Client: The target is a DUF6378 domain-containing protein: MKRAEVLDTAKEYVTKDRAADHGNMEDNFTTIAKYWSNHLGHDVTPIDVGIMMSLLKIARLKGNPYHQDNYVDGAGYLACAGELVDTDG

The starting minibinder is: SALSPAERERIEARFDALAREAVEVMRRGESAERLDRLVEQLVAIVERYGPFLPPSYARFARGMKNYANN

Here is the predicted structure of the unmutated complex.
Amino acid sequence: MKRAEVLDTAKEYVTKDRAADHGNMEDNFTTIAKYWSNHLGHDVTPIDVGIMMSLLKIARLKGNPYHQDNYVDGAGYLACAGELVDTDG
Amino acid sequence: SALSPAERERIEARFDALAREAVEVMRRGESAERLDRLVEQLVAIVERYGPFLPPSYARFARGMKNYANN
């Protein structure tokens, strides 16, 4: 898969297909952040969750660089986290 | 309750230690295999003891399963 195809696929997932299948990505990060912050007694933010989702994909790629879905997913999650910085501020 | 106060405290302390380690593993971008094992242990505690624990335990584990499955 060429670099442009990775980015185009990630764009489709986070703008069209992922929203239809998974609901709003920001709501998912927000829900996870609330659950973990409430239990741990300290802040985990939706931005933190988005960054950590991207890091999980990188960790999976370190174990198997041939799982190509993880390149697409990592790029997509990082883009979603970046958008939350704009709306958070 | 099927749990004594001392038993509940030990289970909660174990869960909380595993939960803090799991978040640290995620923040460092460490081994996905280590994270999977931590999530399995967190889920197992909730499956066995969840009805006897505050609801935040099940919610935390649900968040972990959701995170790990994406």

Consultant: However believable, the structures and binding effects described here are computed, not measured.

Client: What happens on changing the binder's methionine 64 to valine?

Consultant: Computed binding goes down sharply. Met64, in the binder's third helix, rests against target Trp36, and the mutant has no reliable placement on the target. A short, branched valine may be unable to reach that ring. The starting sequence remains the working design.

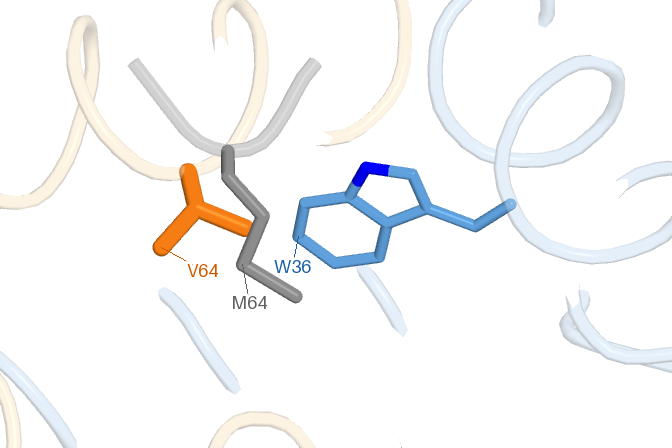
Methionine 64 to valine beside target Trp36, with the old side chain gray, the new one orange and the target blue. The close-ups each come from a single predicted structure, whose polar contacts are dashed; the text follows the consensus of the predictions, so the two can differ.

Client: And aspartate 16 to serine?

Consultant: This is predicted to weaken binding greatly. Asp16, in the binder's first helix, hydrogen-bonds to target His39, and with serine no convincing complex forms. Serine can make hydrogen bonds too, but probably lacks the reach or charge for this one.

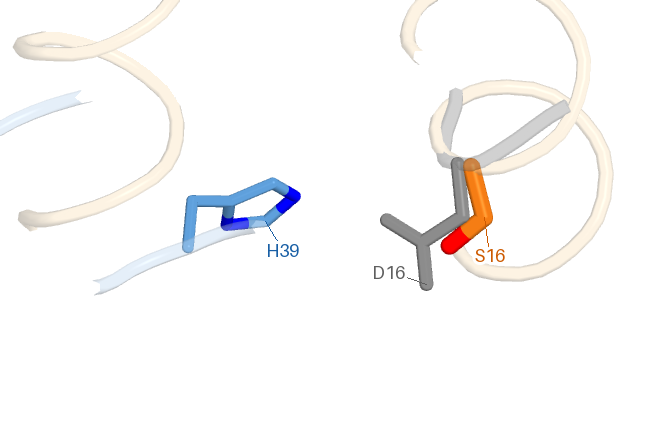
Aspartate 16 to serine, overlaid on the earlier pose near target His39.

Client: What about methionine 26 to leucine?

Consultant: Computed binding goes down. This first-helix position keeps touching target Trp36 and Met52 and adds Leu56. Despite some new packing elsewhere, binder Phe60 loses its backbone hydrogen bond to Trp36, and binder Asn66 leaves target Asn28 and Ile32. Leucine's shape may shift how the third helix sits.

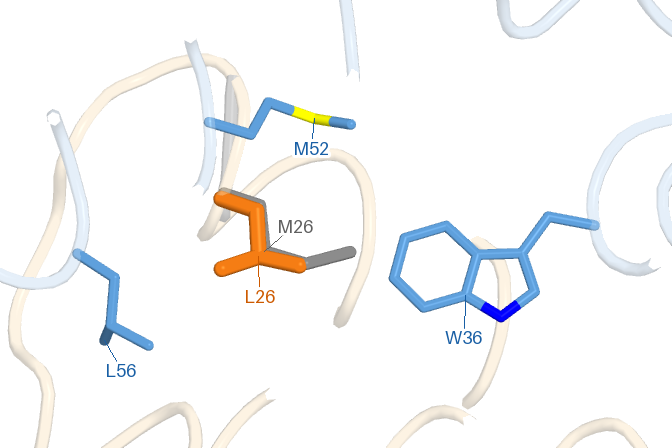
Methionine 26 to leucine among target Trp36, Met52 and Leu56.

Client: How does glycine 29 to phenylalanine fare?

Consultant: It is predicted to be very harmful. Gly29 lies in a binder loop that only grazes target Leu55, Ala59 and Lys62, and the mutant finds no dependable fit. The ring may be too bulky, or the loop may need glycine's flexibility.

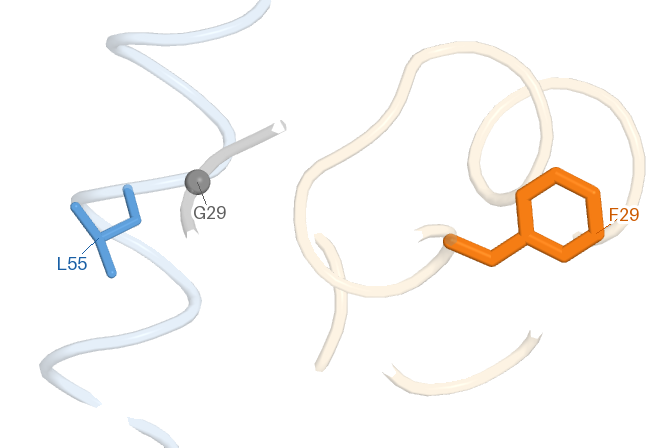
Glycine 29 to phenylalanine, overlaid on the earlier pose near target Leu55.

Client: Phenylalanine 60 to histidine?

Consultant: That is predicted to diminish binding severely. From the third helix, binder Phe60 nestles against target Trp36, His39 and Leu40, while the mutant has no clear bound position. Histidine is smaller and more polar, likely a poor match for this largely hydrophobic patch.

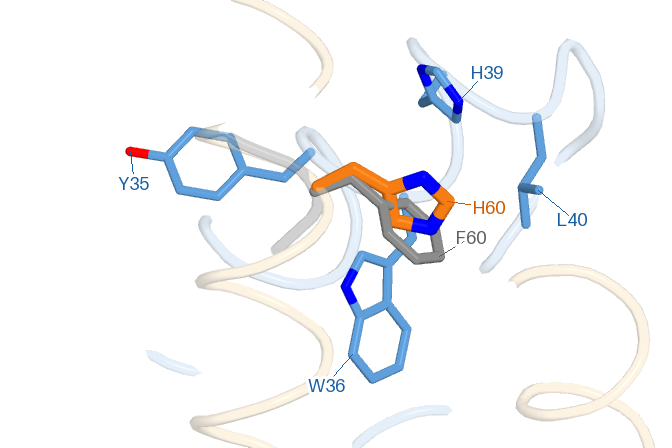
Phenylalanine 60 to histidine, overlaid on the earlier pose with target Tyr35, Trp36, His39 and Leu40.

Client: Suppose phenylalanine 60 to histidine comes with aspartate 16 to alanine?

Consultant: Computed binding again goes far down, with no credible complex. Alanine cannot supply the aspartate's hydrogen bond to target His39, but the histidine mutation is very damaging alone, so alanine's share is unknown.

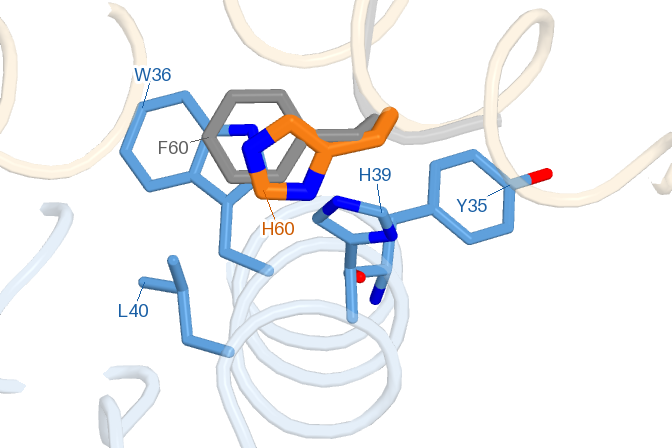
Phenylalanine 60 to histidine in the double mutant, overlaid on the earlier pose with target Tyr35, Trp36, His39 and Leu40.

Client: What does arginine 20 to methionine do?

Consultant: It is predicted to weaken binding drastically, leaving the binder's placement uncertain. Arg20, in the binder's first helix, only brushes target Leu40, so the contacts do not explain the loss.

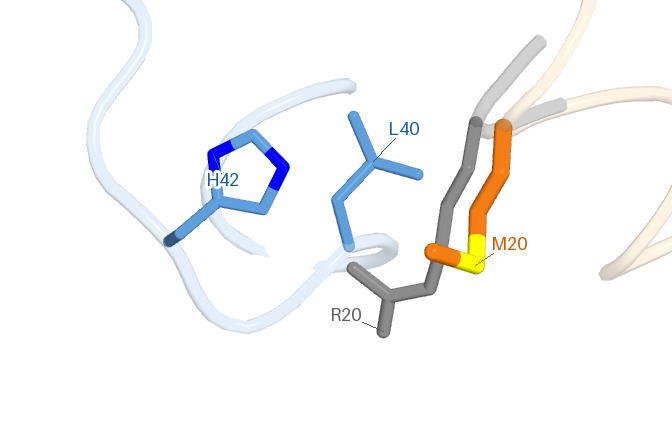
Arginine 20 to methionine near target Leu40 and His42.

Client: And asparagine 66 to isoleucine?

Consultant: Computed binding goes up. Asn66, in the binder's third helix, hydrogen-bonds to target Asn28 and touches Ile32. Isoleucine gives up that bond and packs against both, suggesting that a nonpolar neighbour suits Ile32 better. Binder Arg62 also meets target Tyr35, and new backbone hydrogen bonds join binder Gly29 to target Lys62 and binder Asn70 to target Tyr77. This mutant becomes the working design.

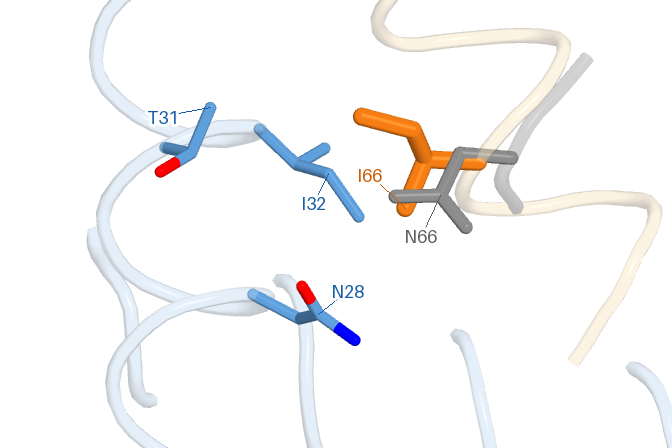
Asparagine 66 to isoleucine beside target Asn28, Thr31 and Ile32.

Client: How about serine 56 to glutamate with asparagine 70 to glutamine?

Consultant: Together they are predicted to be very harmful. In the third helix, binder Ser56 packs against target His39 and hydrogen-bonds to it, whereas glutamate scarcely makes contact. At the binder's tip, Gln70 keeps target Met53, Lys57 and Tyr77 as partners and adds Arg60. Binder Arg62 leaves target Tyr35. The looser hold on His39 is a plausible cause, though neither mutation is isolated.

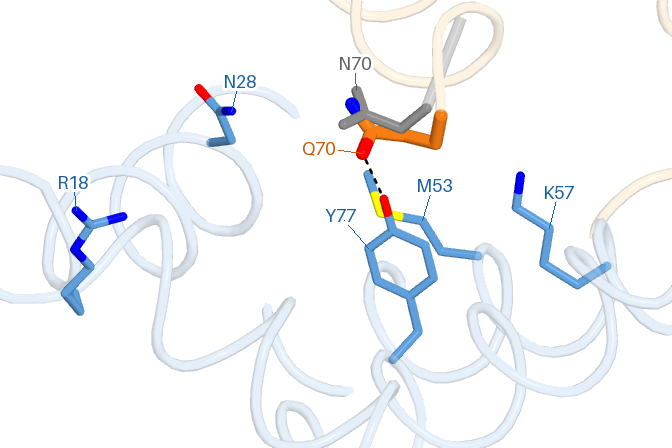
Asparagine 70 to glutamine with target Arg18, Asn28, Met53, Lys57 and Tyr77.

Client: Methionine 64 to histidine?

Consultant: Computed binding goes down steeply. The methionine lies against target Trp36, and histidine, like valine, yields no trustworthy complex. That ring seems to prefer a long, flexible, nonpolar partner here.

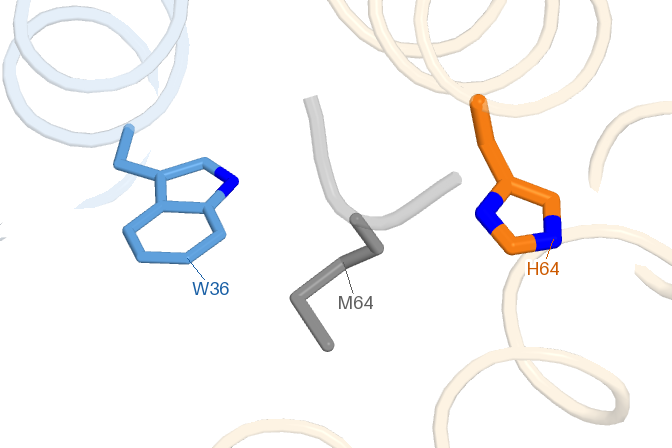
Methionine 64 to histidine, overlaid on the earlier pose beside target Trp36.

Client: What of glutamate 30 to proline plus asparagine 70 to leucine?

Consultant: The pair is predicted to diminish binding greatly, and no settled fit emerges. Both are binder loop residues: Glu30 has a backbone hydrogen bond with target Lys62, while Asn70 touches target Met53 and bonds to Lys57 and Tyr77. Proline restricts the backbone and leucine's side chain cannot hydrogen-bond, so either could be responsible.

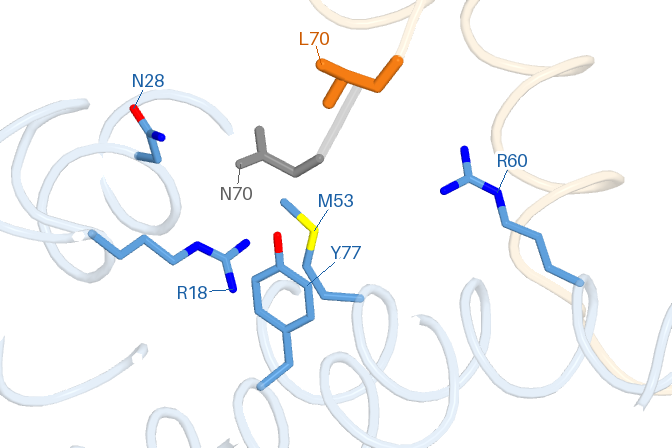
Asparagine 70 to leucine, overlaid on the earlier pose with target Arg18, Asn28, Met53, Arg60 and Tyr77.

Client: And alanine 32 to serine?

Consultant: It is predicted to weaken binding. Ala32, in the binder's second helix, sits against target Ala59 and Arg60, and serine keeps only Arg60. The backbone hydrogen bonds from binder Gly29 to target Lys62 and binder Phe60 to target Trp36 also disappear. A hydroxyl may be unwelcome beside Ala59's methyl group.

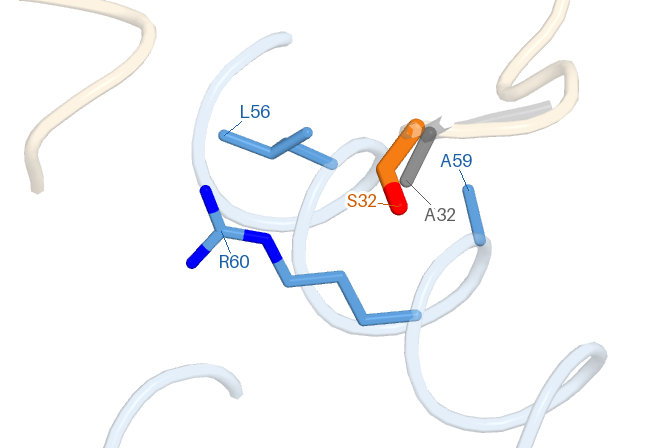
Alanine 32 to serine near target Leu56, Ala59 and Arg60.

Client: What follows from phenylalanine 15 to valine?

Consultant: Computed binding goes down heavily. Phe15, in the binder's first helix, leans on target His39, and the mutant cannot be placed with any certainty. Valine is probably too small to cover the histidine as a ring does.

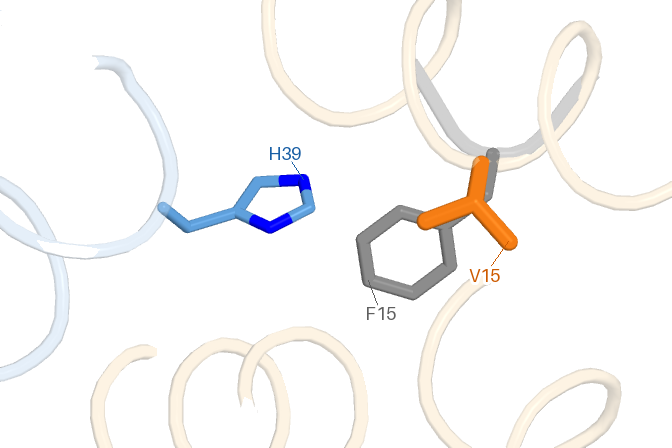
Phenylalanine 15 to valine, overlaid on the earlier pose beside target His39.

Client: Methionine 26 to isoleucine?

Consultant: This is predicted to be harmless, with no real gain. Isoleucine preserves the packing against target Trp36 and Met52, although binder Asn70 loses its backbone bond to target Tyr77. Given leucine's result, shape seems to matter beyond hydrophobicity alone. The working design keeps methionine.

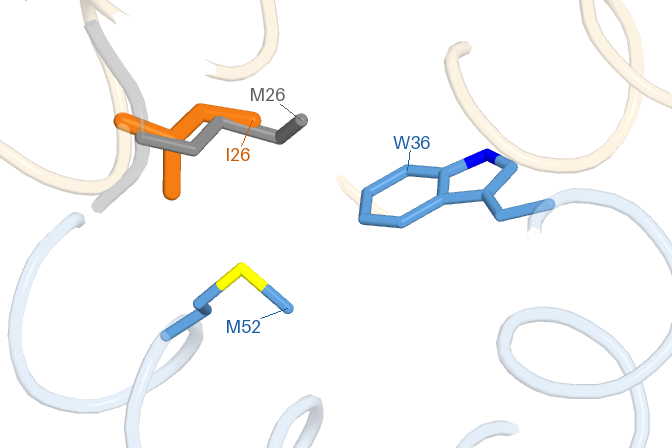
Methionine 26 to isoleucine beside target Trp36 and Met52.

Client: How does tyrosine 67 to phenylalanine fare?

Consultant: It is predicted to boost binding. Tyr67, in the binder's third helix, lies among target Trp36, Met52, Met53 and Leu56 and hydrogen-bonds to Met52's backbone. Phenylalanine loses that bond, keeps the packing and adds target Val49. In so greasy a pocket, burying a hydroxyl may cost more than its bond repays. Phe67 joins Ile66 in the working design.

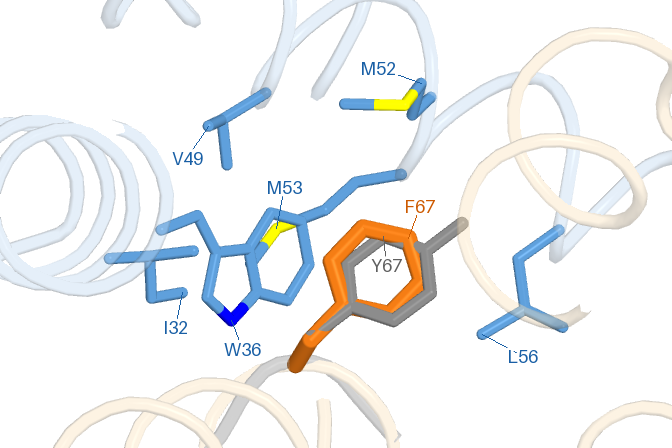
Tyrosine 67 to phenylalanine among target Ile32, Trp36, Val49, Met52, Met53 and Leu56.

Client: What about methionine 26 to alanine with arginine 62 to glutamate?

Consultant: Computed binding goes up. Binder Ala26 keeps target Met52 but releases Trp36, which binder Val23 now touches. In the third helix, Glu62 lies against target Tyr35 as the arginine does, and binder Asp36 gains a salt bridge to target Arg60. Binder Phe67 trades target Val49 for Ile32, while binder Gly29 and Asn70 part from target Lys62 and Met53, respectively. A smaller side chain may let the helices resettle, or the charge reversal may help; the effects cannot be separated. Both mutations enter the working design.

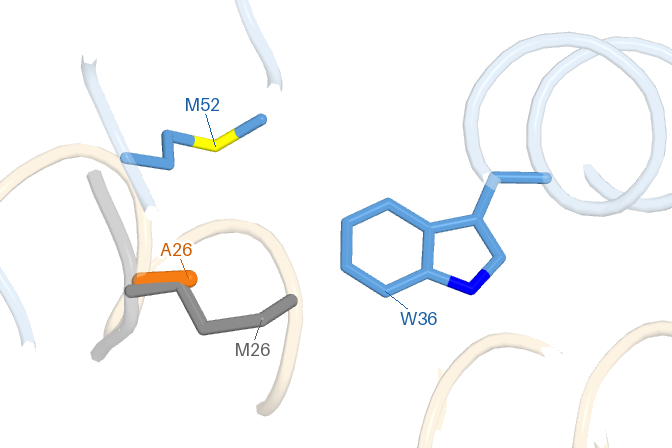
Methionine 26 to alanine beside target Trp36 and Met52.

Client: Asparagine 70 to threonine?

Consultant: Computed binding is essentially unchanged. The binder's end residue now holds target Lys57 and Tyr77 through backbone hydrogen bonds, and threonine retains them, which probably explains the tolerance. The working design keeps asparagine.

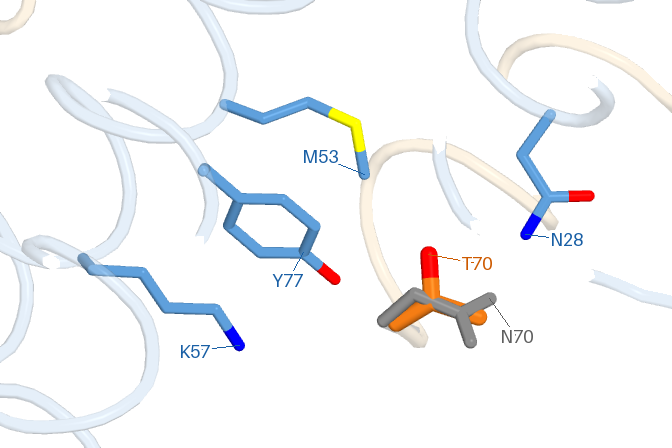
Asparagine 70 to threonine with target Asn28, Met53, Lys57 and Tyr77.

Client: And phenylalanine 15 to aspartate with tyrosine 57 to arginine?

Consultant: The combination is predicted to be harmful. Both binder rings press on target His39. Arg57, in the third helix, still does, but Asp15 hardly reaches it, and binder Asp16 and Ser56 lose their hydrogen bonds to it. The salt bridge to target Arg60 also goes, though binder Val23 gains target Leu40. The rings may organize the site around His39, but neither mutation can be blamed alone.

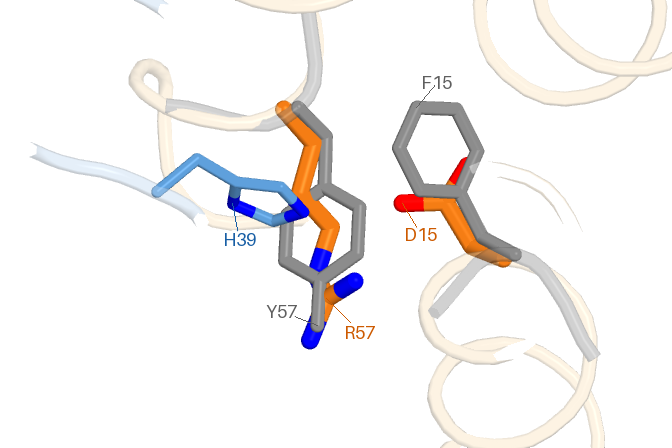
Tyrosine 57 to arginine and phenylalanine 15 to aspartate around target His39.

Client: Which design comes out best overall?

Consultant: The working design carrying methionine 26 to alanine, arginine 62 to glutamate, asparagine 66 to isoleucine and tyrosine 67 to phenylalanine. It is predicted to bind far better than the start, with a confidently modelled interface. Its sequence is: SALSPAERERIEARFDALAREAVEVARRGESAERLDRLVEQLVAIVERYGPFLPPSYARFAEGMKIFANN

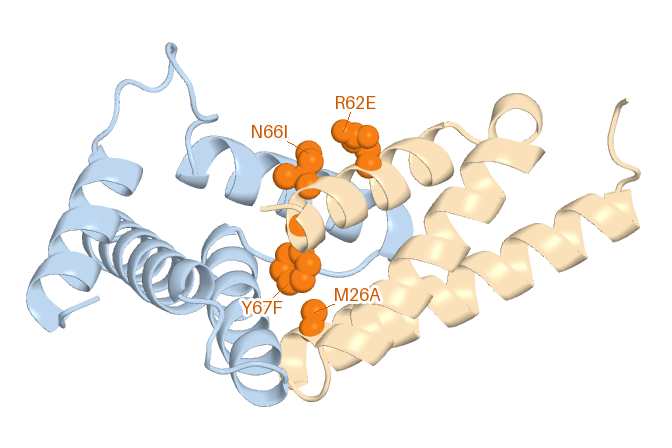
The whole final complex, with the target pale blue, the binder pale orange and side chains that differ from the start as orange spheres.

Client: What does this target want from a binder?

Consultant: The predictions favor a nonpolar face on the third helix: phenylalanines at 60 and 67, a flexible methionine at 64 and isoleucine at 66. These cover target Trp36 and neighbours such as Ile32, Leu40, Met52, Met53 and Leu56. Around target His39, they favor binder rings at 15 and 57, with hydrogen bonds from Asp16 and Ser56.

Small binder residues suit 29 and 32, and alanine suits 26, at least alongside Glu62. Binder Arg27 and Asp36 provide opposite charges for target Asp48 and Arg60, while binder position 70 accepts asparagine or threonine.

The predictions argue against histidine at binder positions 60 or 64, valine at 15 or 64, serine at 16 or 32, leucine at 26 and a bulky ring at 29. They also favor keeping binder Arg20, a reminder that a residue with little contact is not necessarily free to change.